# Mutating an antibody Fv against a clostridial phosphopantetheine attachment site

The starting design was an antibody Fv set against the helix spanning the middle of its target, a phosphopantetheine attachment site from an unclassified Clostridium.

Target sequence: MEPLRLLQEILSEYTDAAVTPSASLIEDLGLDSFLIVYFLTQAEERLGFQIDESEFETIVTIGDVLELAEKAKQS

Starting design: VH: QVQLQQSGPGLVKPSQTLSLTCTVAGGSISEPLASWSWIRQPAGKGLEWIGRILFIRITTYNPSLKSRVTISVDTSKNQFSLRLSSVTAEDTAVYYCARGERKTILSSGGMDVWGKGTTVTVSS VL: AIRMTQSPSSLSASVGDRVTITCQASQDVRGMLNWYQQKPGKAPKLLIYVASNLQTGVPSRFSGSGFGTDFTFTISSLQPEDIATYYCQQDLYFLLTFGQGTKLEIK

The predicted pose of the binder on its target:
């Protein structure tokens, strides 16, 4: 299934906002820092990749998550 | 009832590493709705957050201390620890550990359980 | 990092007075603002979480309100045991920050 659609499924219980690549996790989707970590952990599991711990704090948008997932497929 | 039991030396020499441990009693450090923090307070001054472990997944730090601080977890001992390297007199403070537990995954909460504090003096 | 500024830095009030403390965030923290009480020589104690929710076991004379950047903490009728320093703290972002504290004394 397309990565964006999987992220939209994960987030459907956490926000009513539109989940688009440009959406910011905090400002647009209304997540707090704890819920971001929970969401990203689920994204790792569902998309089959790992986010390095140092990268967690640099993730701002859904597009950032999609980029990390795409990079992991090329390795 | 969750309780936090602090341990570690109260006197540390300049340039050495401060090492403190917080043991979780009556609960699990692996609790999925919990975060685990270290906070310090110099005498007569305010609270300064040092860092925390979020969801047993990542650790975040106060930028002013990040180059000298490590917070780690030992799940087998139900403990989390603070290491602060290259200490100076400015690191003299009371050090607290604290738990933040969310009521649900969607419902944020504050730091609801605190250790009693460890007075750390950095002195020759 | 988000700065949290409390006002006033200290105050004195009489038993029975209504006490109000404010906290201002340097940027939007939505409702993710907590209030702590710290009595002399003791660890902080959580009173209010997410701006307005009273922690279990906390007396109803304590309350909080606000959203975004401006928050208010109120003691409706000051009691002798409320001598403490009070701290606000934001929890929206990865980097937690406390206000500088407000020292409350009783006349």
């Amino acid at each position: 299934m397309e990565p964006l659609r999987l992220l939209q499924e994960i987030l459907s219980e956490y926000t009513d906002a539109a989940v688009t690549p440009s959406a910011s996790l905090i400002e647009d989707l209304g997540l707090d820092s704890f819920l971001i970590v929970y969401f990203l952990t689920q994204a790792e599991e569902r998309l089959g990749f790992q986010i390095d711990e140092s990268e967690f704090e640099t993730i701002v948008t859904i597009g950032d998550v999609l980029e990390l997932a795409e990079k992991a497929k090329q390795s | 009832q969750v309780q936090l039991q602090q341990s570690g030396p109260g006197l540390v020499k300049p340039s050495q590493t401060l090492s403190l441990t917080c043991t979780v009693a009556g609960g699990s450090i692996s609790e999925p709705l919990a975060s685990w923090s270290w906070i310090r307070q110099p005498a007569g001054k305010g609270l300064e957050w040092i860092g925390r472990i979020l969801f047993i997944r990542i650790t975040t730090y106060n930028p002013s201390l990040k180059s000298r601080v490590t917070i780690s977890v030992d799940t087998s001992k139900n403990q989390f620890s603070l290491r602060l390297s290259s200490v100076t007199a400015e690191d003299t403070a009371v050090y607290y550990c604290a738990r933040g537990e969310r009521k649900t995954i969607l419902s944020s909460g504050g730091m609801d359980v605190w250790g009693k504090g460890t007075t750390v003096t950095v002195s020759s | 990092a988000i700065r949290m500024t409390q006002s006033p830095s200290s105050l004195s009030a009489s038993v029975g007075d209504r006490v109000t403390i404010t906290c201002q965030a340097s940027q939007d923290v939505r409702g993710m603002l907590n209030w702590y009480q710290q009595k002399p020589g003791k660890a902080p104690k959580l009173l209010i979480y997410v701006a307005s929710n009273l922690q279990t076991g906390v007396p109803s004379r304590f309350s909080g309100s606000g959203f975004g950047t401006d928050f208010t903490f109120t003691i409706s009728s000051l009691q002798p045991e409320d001598i403490a320093t009070y701290y606000c703290q934001q929890d929206l972002y990865f980097l937690l920050t406390f206000g500088q504290g407000t020292k409350l004394e009783i006349k």

Residues are numbered sequentially along each chain. Binder residues are marked HC (heavy chain) or LC (light chain), and unmarked residues belong to the target. All structures and outcomes came from prediction, and none was tested in an assay.

In CDR-H2, HC Leu54, Phe55 and Ile58 covered a largely hydrophobic surface around Phe34 and Val37, while HC Arg52 hydrogen-bonded to Ser33 and HC Arg57 formed a salt bridge with Glu44. CDR-H3 paired HC Arg102 with Asp32 and reached toward Leu35, Tyr38 and Tyr14. The light chain met Ser33 and the loop preceding it. Each variant was made from, and compared with, the working design, meaning the best found up to that point.

## 1. HC E101S and LC F94L

HC E101S/LC F94L weakened the modelled interaction, and the starting design was kept. LC Phe94, in CDR-L3, had rested against Ser33, Ile36 and Val37, whereas leucine reached only Ser33. HC position 101 made no consistent target contact with either side chain. The lost hydrophobic coverage was the likelier cause, although the mutations were not tested separately.

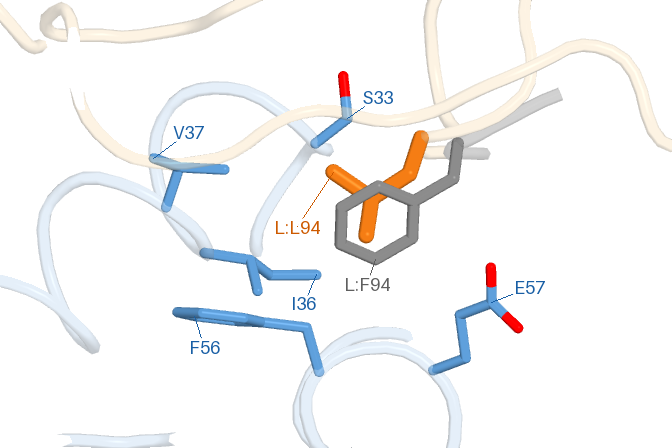
LC F94L beside target Ser33, Ile36 and Val37, with the old side chain gray, the new one orange and target residues blue. Here and below, any dashes link polar atoms that lie close in one sampled model; only those that persist from model to model count as bonds in the text.

## 2. HC R52L and T59K

With HC R52L/T59K, the Fv was far less likely to bind, by the model. No reliable placement on the target emerged, so only the former contacts could be read. Leucine could not reproduce the hydrogen bond from HC Arg52 to Ser33. HC Thr59 had bonded to Glu53 through its backbone, which lysine could in principle also do, so suspicion fell more on the loss of arginine.

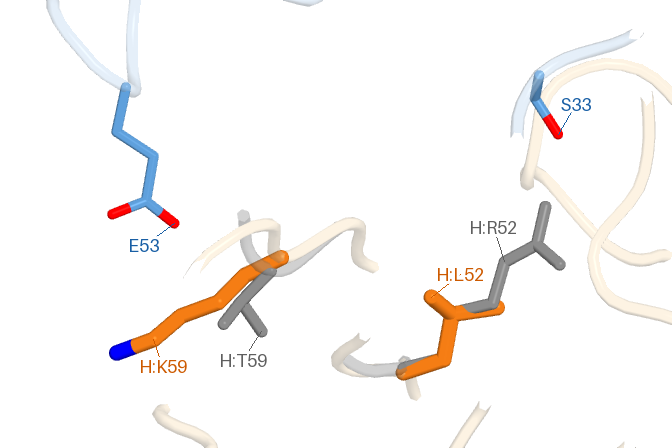
HC R52L/T59K laid onto the earlier pose, with target Ser33 and Glu53.

## 3. HC R52G and LC F94L

HC R52G/LC F94L made the modelled interaction much weaker. Again the complex had no dependable arrangement. LC F94L had still allowed one in variant 1, which suggested that the further damage came from removing HC Arg52, whose long polar side chain may have helped position the Fv at Ser33.

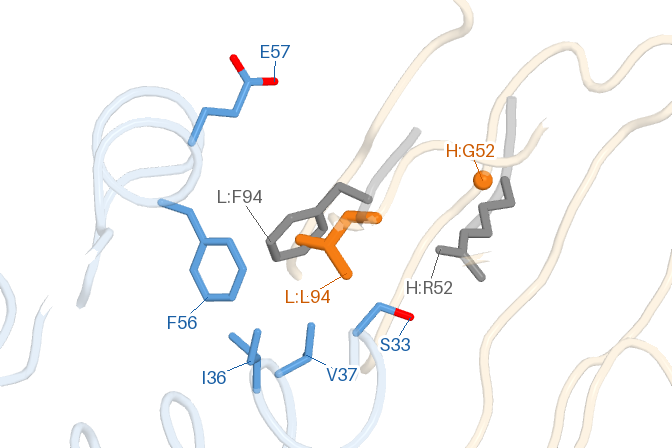
HC R52G/LC F94L near target Ser33, Ile36 and Val37.

## 4. HC I105V and L106H

HC I105V/L106H lowered the predicted likelihood of binding and was discarded. In CDR-H3, HC Ile105 had touched Phe34, Leu35 and Tyr38. The shorter valine kept Tyr38 and met Tyr14 but left the other two. HC His106 retained leucine's contact with Tyr14 and added Glu13. The loop appeared to have traded hydrophobic contact on the central helix for less useful contact at the periphery.

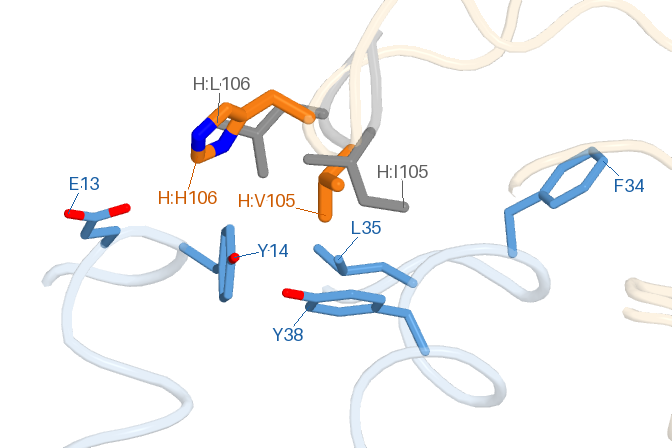
HC I105V/L106H with target Glu13, Tyr14, Phe34, Leu35 and Tyr38.

## 5. HC S35Q and I58Y

The modelled interaction was far weaker after HC S35Q/I58Y. The variant could not be placed with confidence. HC Ser35, in CDR-H1, had only grazed Phe34, while HC Ile58 had lain against Val37, Glu53 and Phe56. Both replacements were larger and might have crowded the interface, but neither could be singled out.

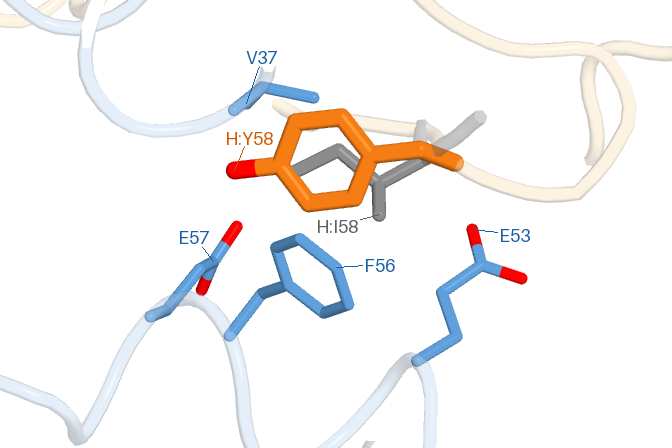
HC I58Y laid onto the earlier pose, with target Val37, Glu53, Phe56 and Glu57.

## 6. HC L54I and F55L

HC L54I/F55L strengthened the modelled interaction, and this variant became the working design. HC Ile54 kept the contacts with Phe34 and Val37. HC Leu55 still covered Phe34, Val37 and Tyr38 but gave up Thr41, which HC Arg57 now touched. Compact aliphatic side chains may have fitted the helix more closely, though the contacts changed too little to establish this.

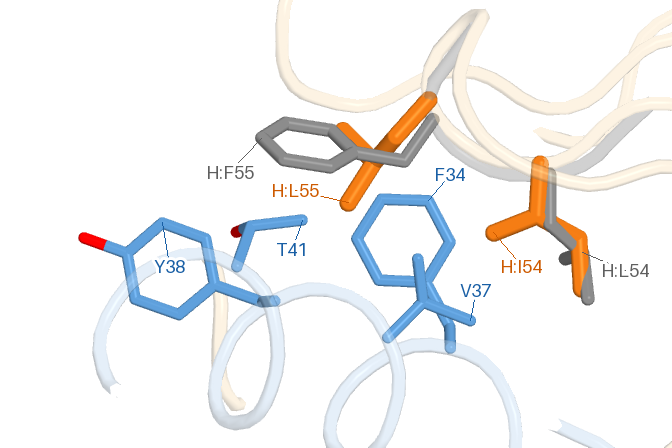
HC L54I/F55L against target Phe34, Val37, Tyr38 and Thr41.

## 7. HC I58F and LC F94Y

By the model, HC I58F/LC F94Y was more likely to bind, and both mutations were carried forward. HC Phe58 preserved isoleucine's contacts with Val37, Glu53 and Phe56 and extended to Glu57. LC Tyr94 also reached Glu57, keeping Ser33 and Val37 while releasing Ile36. HC Thr60 gained a hydrogen bond to Glu57, and the backbone of LC Leu92 made a further one to Ser33. Together, the two rings plausibly filled the space between Val37 and Glu57 more completely.

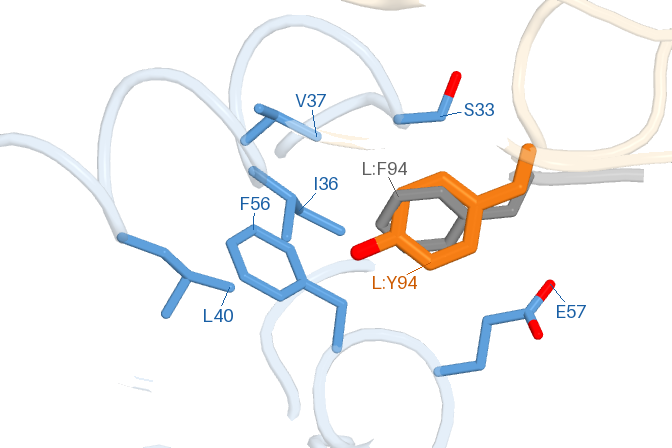
LC F94Y among target Ser33, Ile36, Val37 and Glu57.

## 8. HC F58Y and LC L92K

HC F58Y/LC L92K sharply weakened the modelled interaction. The new hydroxyl allowed HC Tyr58 a hydrogen bond to Glu57, but HC Thr60 lost its own. In CDR-L3, LC Lys92 kept a main-chain bond with Ser33 yet abandoned leucine's contacts with Ile26 and Asp32, forming no salt bridge in return. LC Arg30 also let go of the Gly30 and Leu31 backbone. A loosened hold on this loop could explain the decline, but HC Tyr58, also present in variant 5, remained suspect.

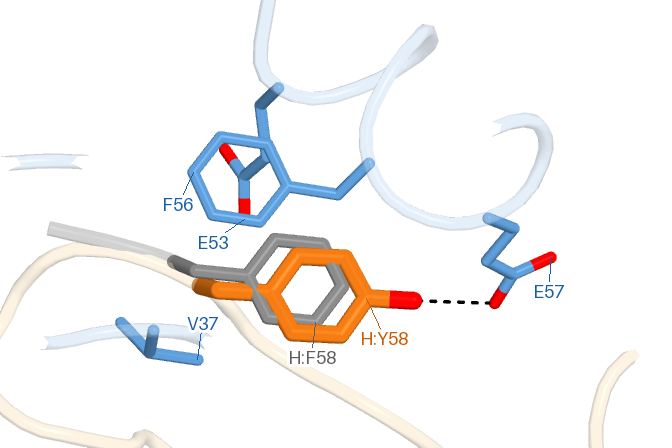
HC F58Y with target Val37, Glu53, Phe56 and Glu57.

## 9. HC L55Y and LC D91S

Binding became much less likely in the model with HC L55Y/LC D91S. HC Tyr55 touched Tyr38 and Thr41 but no longer covered Phe34 or Val37, and neighbouring HC Thr59 lost its backbone bond to Glu53. LC position 91 stayed at the fringe of Asp32 and Ser33. Since phenylalanine at HC position 55 had reached both Phe34 and Val37, the added hydroxyl may have made the ring harder to seat there.

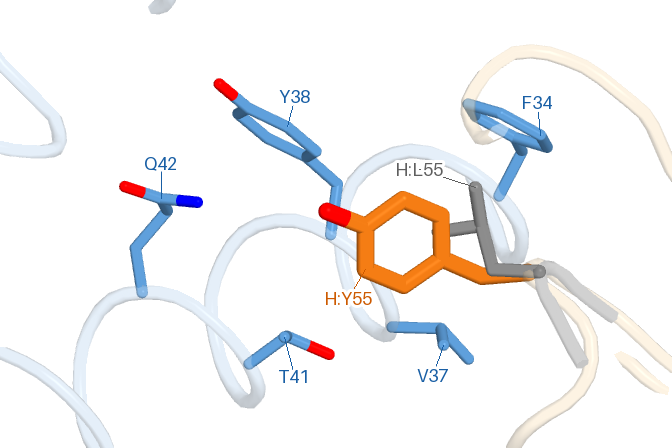
HC L55Y beside target Phe34, Val37, Tyr38 and Thr41.

## 10. HC G100M and LC L95H

HC G100M/LC L95H gave a stronger modelled interaction and became the working design. LC Leu95 had only brushed Glu57, whereas histidine hydrogen-bonded to it, a natural pairing of a donor with a carboxylate. The salt bridge from framework HC Lys66 to Glu57 disappeared at the same time. HC position 100 had no persistent target contact before or after, although methionine might have helped indirectly by shaping CDR-H3.

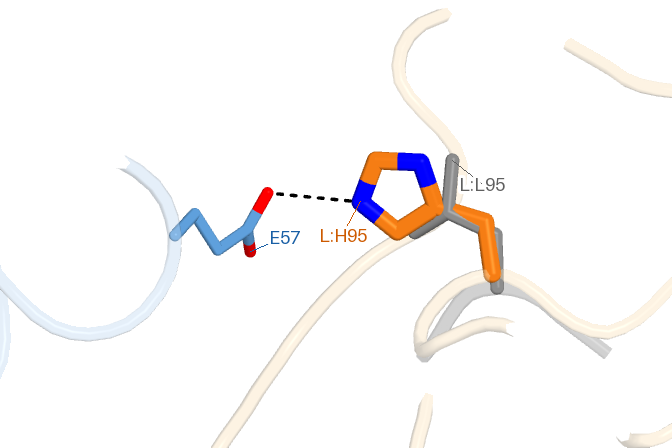
LC L95H next to target Glu57.

## 11. HC L33F and R102Q

The modelled interaction weakened with HC L33F/R102Q, so neither mutation was retained. HC Phe33 made fuller contact with Phe34 than leucine had. HC Gln102 also touched Phe34 but, being neutral, could not maintain the salt bridge with Asp32. The HC Arg52 bond to Ser33 was lost too. These polar losses probably outweighed the added aromatic contact.

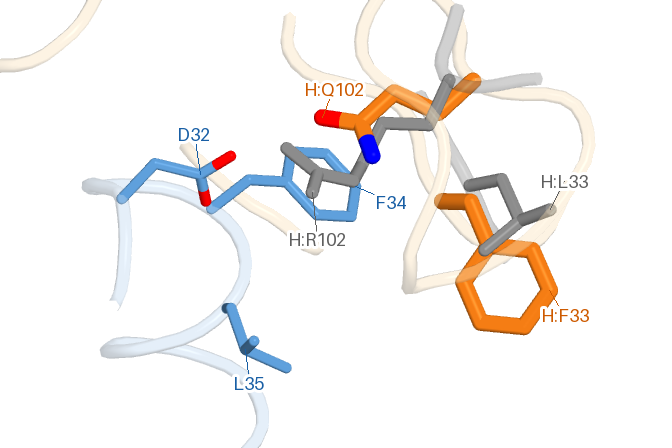
HC L33F/R102Q with target Asp32, Phe34 and Leu35.

## 12. LC N53K and Y93F

LC N53K/Y93F left the modelled interaction essentially unchanged, and the working design stood. LC position 53, in CDR-L2, had no lasting contact with the target in either form. LC Phe93 lay against Ile26 and bonded to Ser33 through its backbone, just as tyrosine had. Neither contact required the hydroxyl.

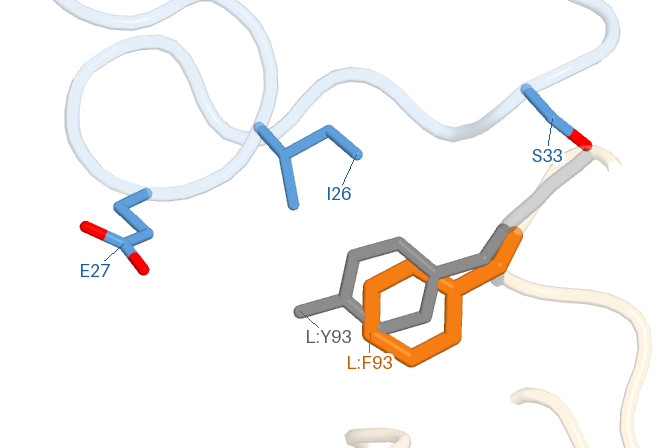
LC Y93F near target Ile26, Glu27 and Ser33.

## 13. HC T60A and LC Y93F

HC T60A/LC Y93F was about as likely to bind as the working design, by the model, and was not adopted. LC Phe93 again preserved its contacts. HC Ala60 lost threonine's hydrogen bond to Glu57 at no evident cost, perhaps because LC His95 offered that carboxylate another partner.

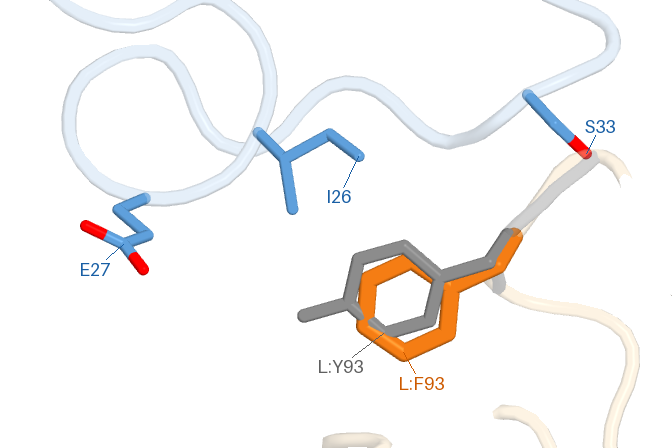
LC Y93F, from the variant also carrying HC T60A, with target Ile26, Glu27 and Ser33.

## 14. HC R102L and LC Y94E

A far weaker modelled interaction followed HC R102L/LC Y94E. HC Leu102 stayed against Phe34 but forfeited the Asp32 salt bridge. LC Glu94 lost tyrosine's contacts with Val37 and Glu57 and scarcely reached Ser33. A carboxylate was probably ill suited to a site with both hydrophobic and acidic neighbours, though the two losses could not be weighed separately.

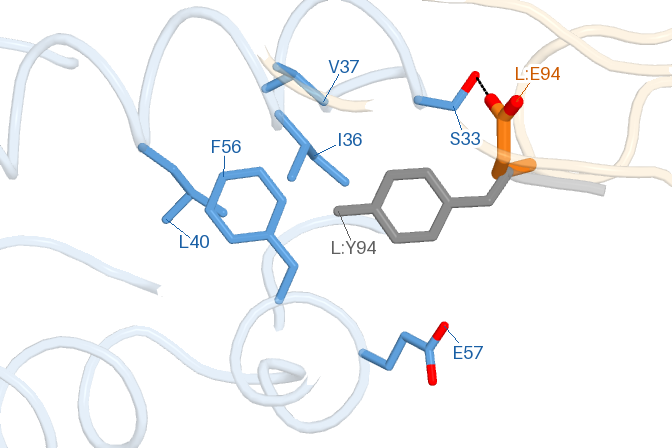
LC Y94E with target Ser33, Val37 and Glu57.

## 15. HC R102H and LC Y94R

HC R102H/LC Y94R left the Fv much less likely to bind in the model. HC His102 likewise kept Phe34 without the Asp32 salt bridge. LC Arg94 touched Phe56 and made hydrogen bonds involving Ser33 and the Ile59 backbone, but left Val37 and Glu57, while HC Arg52 lost Ser33. The new bonds apparently did not compensate for the missing ring and charge pair.

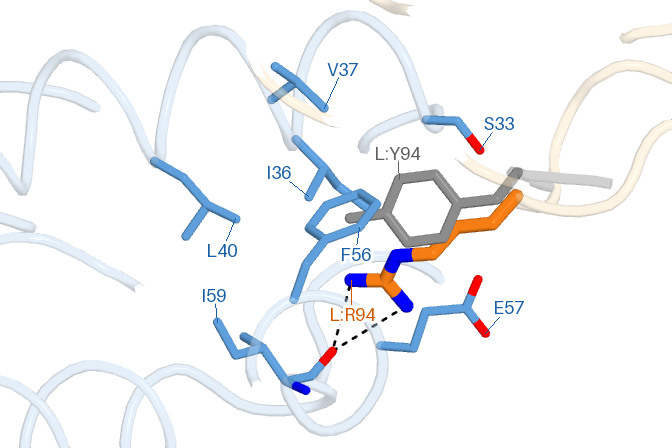
LC Y94R with target Ser33, Val37, Phe56, Glu57 and Ile59.

## The final design and what the target favored

Variant 10 was the best design overall, carrying HC L54I/F55L/I58F/G100M and LC F94Y/L95H. Its interface was predicted with confidence, and its modelled interaction was far stronger than that of the starting design.

Final design: VH: QVQLQQSGPGLVKPSQTLSLTCTVAGGSISEPLASWSWIRQPAGKGLEWIGRIILIRFTTYNPSLKSRVTISVDTSKNQFSLRLSSVTAEDTAVYYCARMERKTILSSGGMDVWGKGTTVTVSS VL: AIRMTQSPSSLSASVGDRVTITCQASQDVRGMLNWYQQKPGKAPKLLIYVASNLQTGVPSRFSGSGFGTDFTFTISSLQPEDIATYYCQQDLYYHLTFGQGTKLEIK

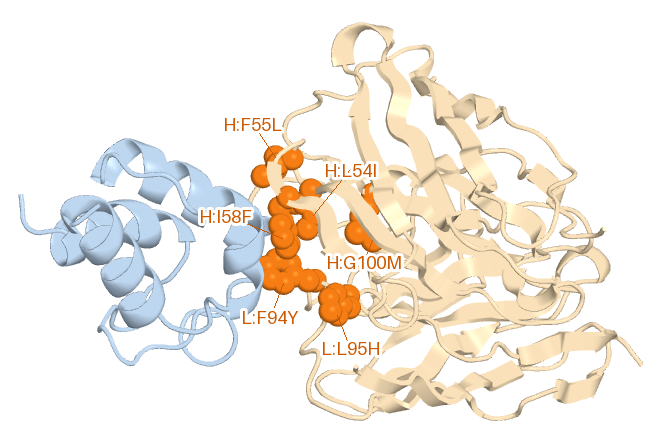
The final complex, with the target pale blue, the binder pale orange and side chains that differ from the start as orange spheres.

Because mutations came in pairs, preferences at single positions remained inferences. The predictions favored hydrophobic coverage of Phe34, Val37, Tyr38 and Phe56, with aliphatic side chains at HC positions 54 and 55, phenylalanine at HC position 58 and an aromatic ring, best as tyrosine, at LC position 94. At the margins they favored keeping HC Ile105 against Leu35, HC Leu106 against Tyr14 and LC Leu92 against Ile26.

Around this patch, the favored polar partners were HC Arg52 for Ser33, HC Arg102 for Asp32 and LC His95 for Glu57. HC Arg57 paired with Glu44 in the final design but was never varied. The LC Tyr93 hydroxyl and the HC Thr60 hydrogen bond appeared dispensable. The predictions argued against replacing HC Arg52 or Arg102, placing tyrosine at HC position 55 or 58, putting lysine at LC position 92, and exchanging the ring at LC position 94 for leucine or either charge.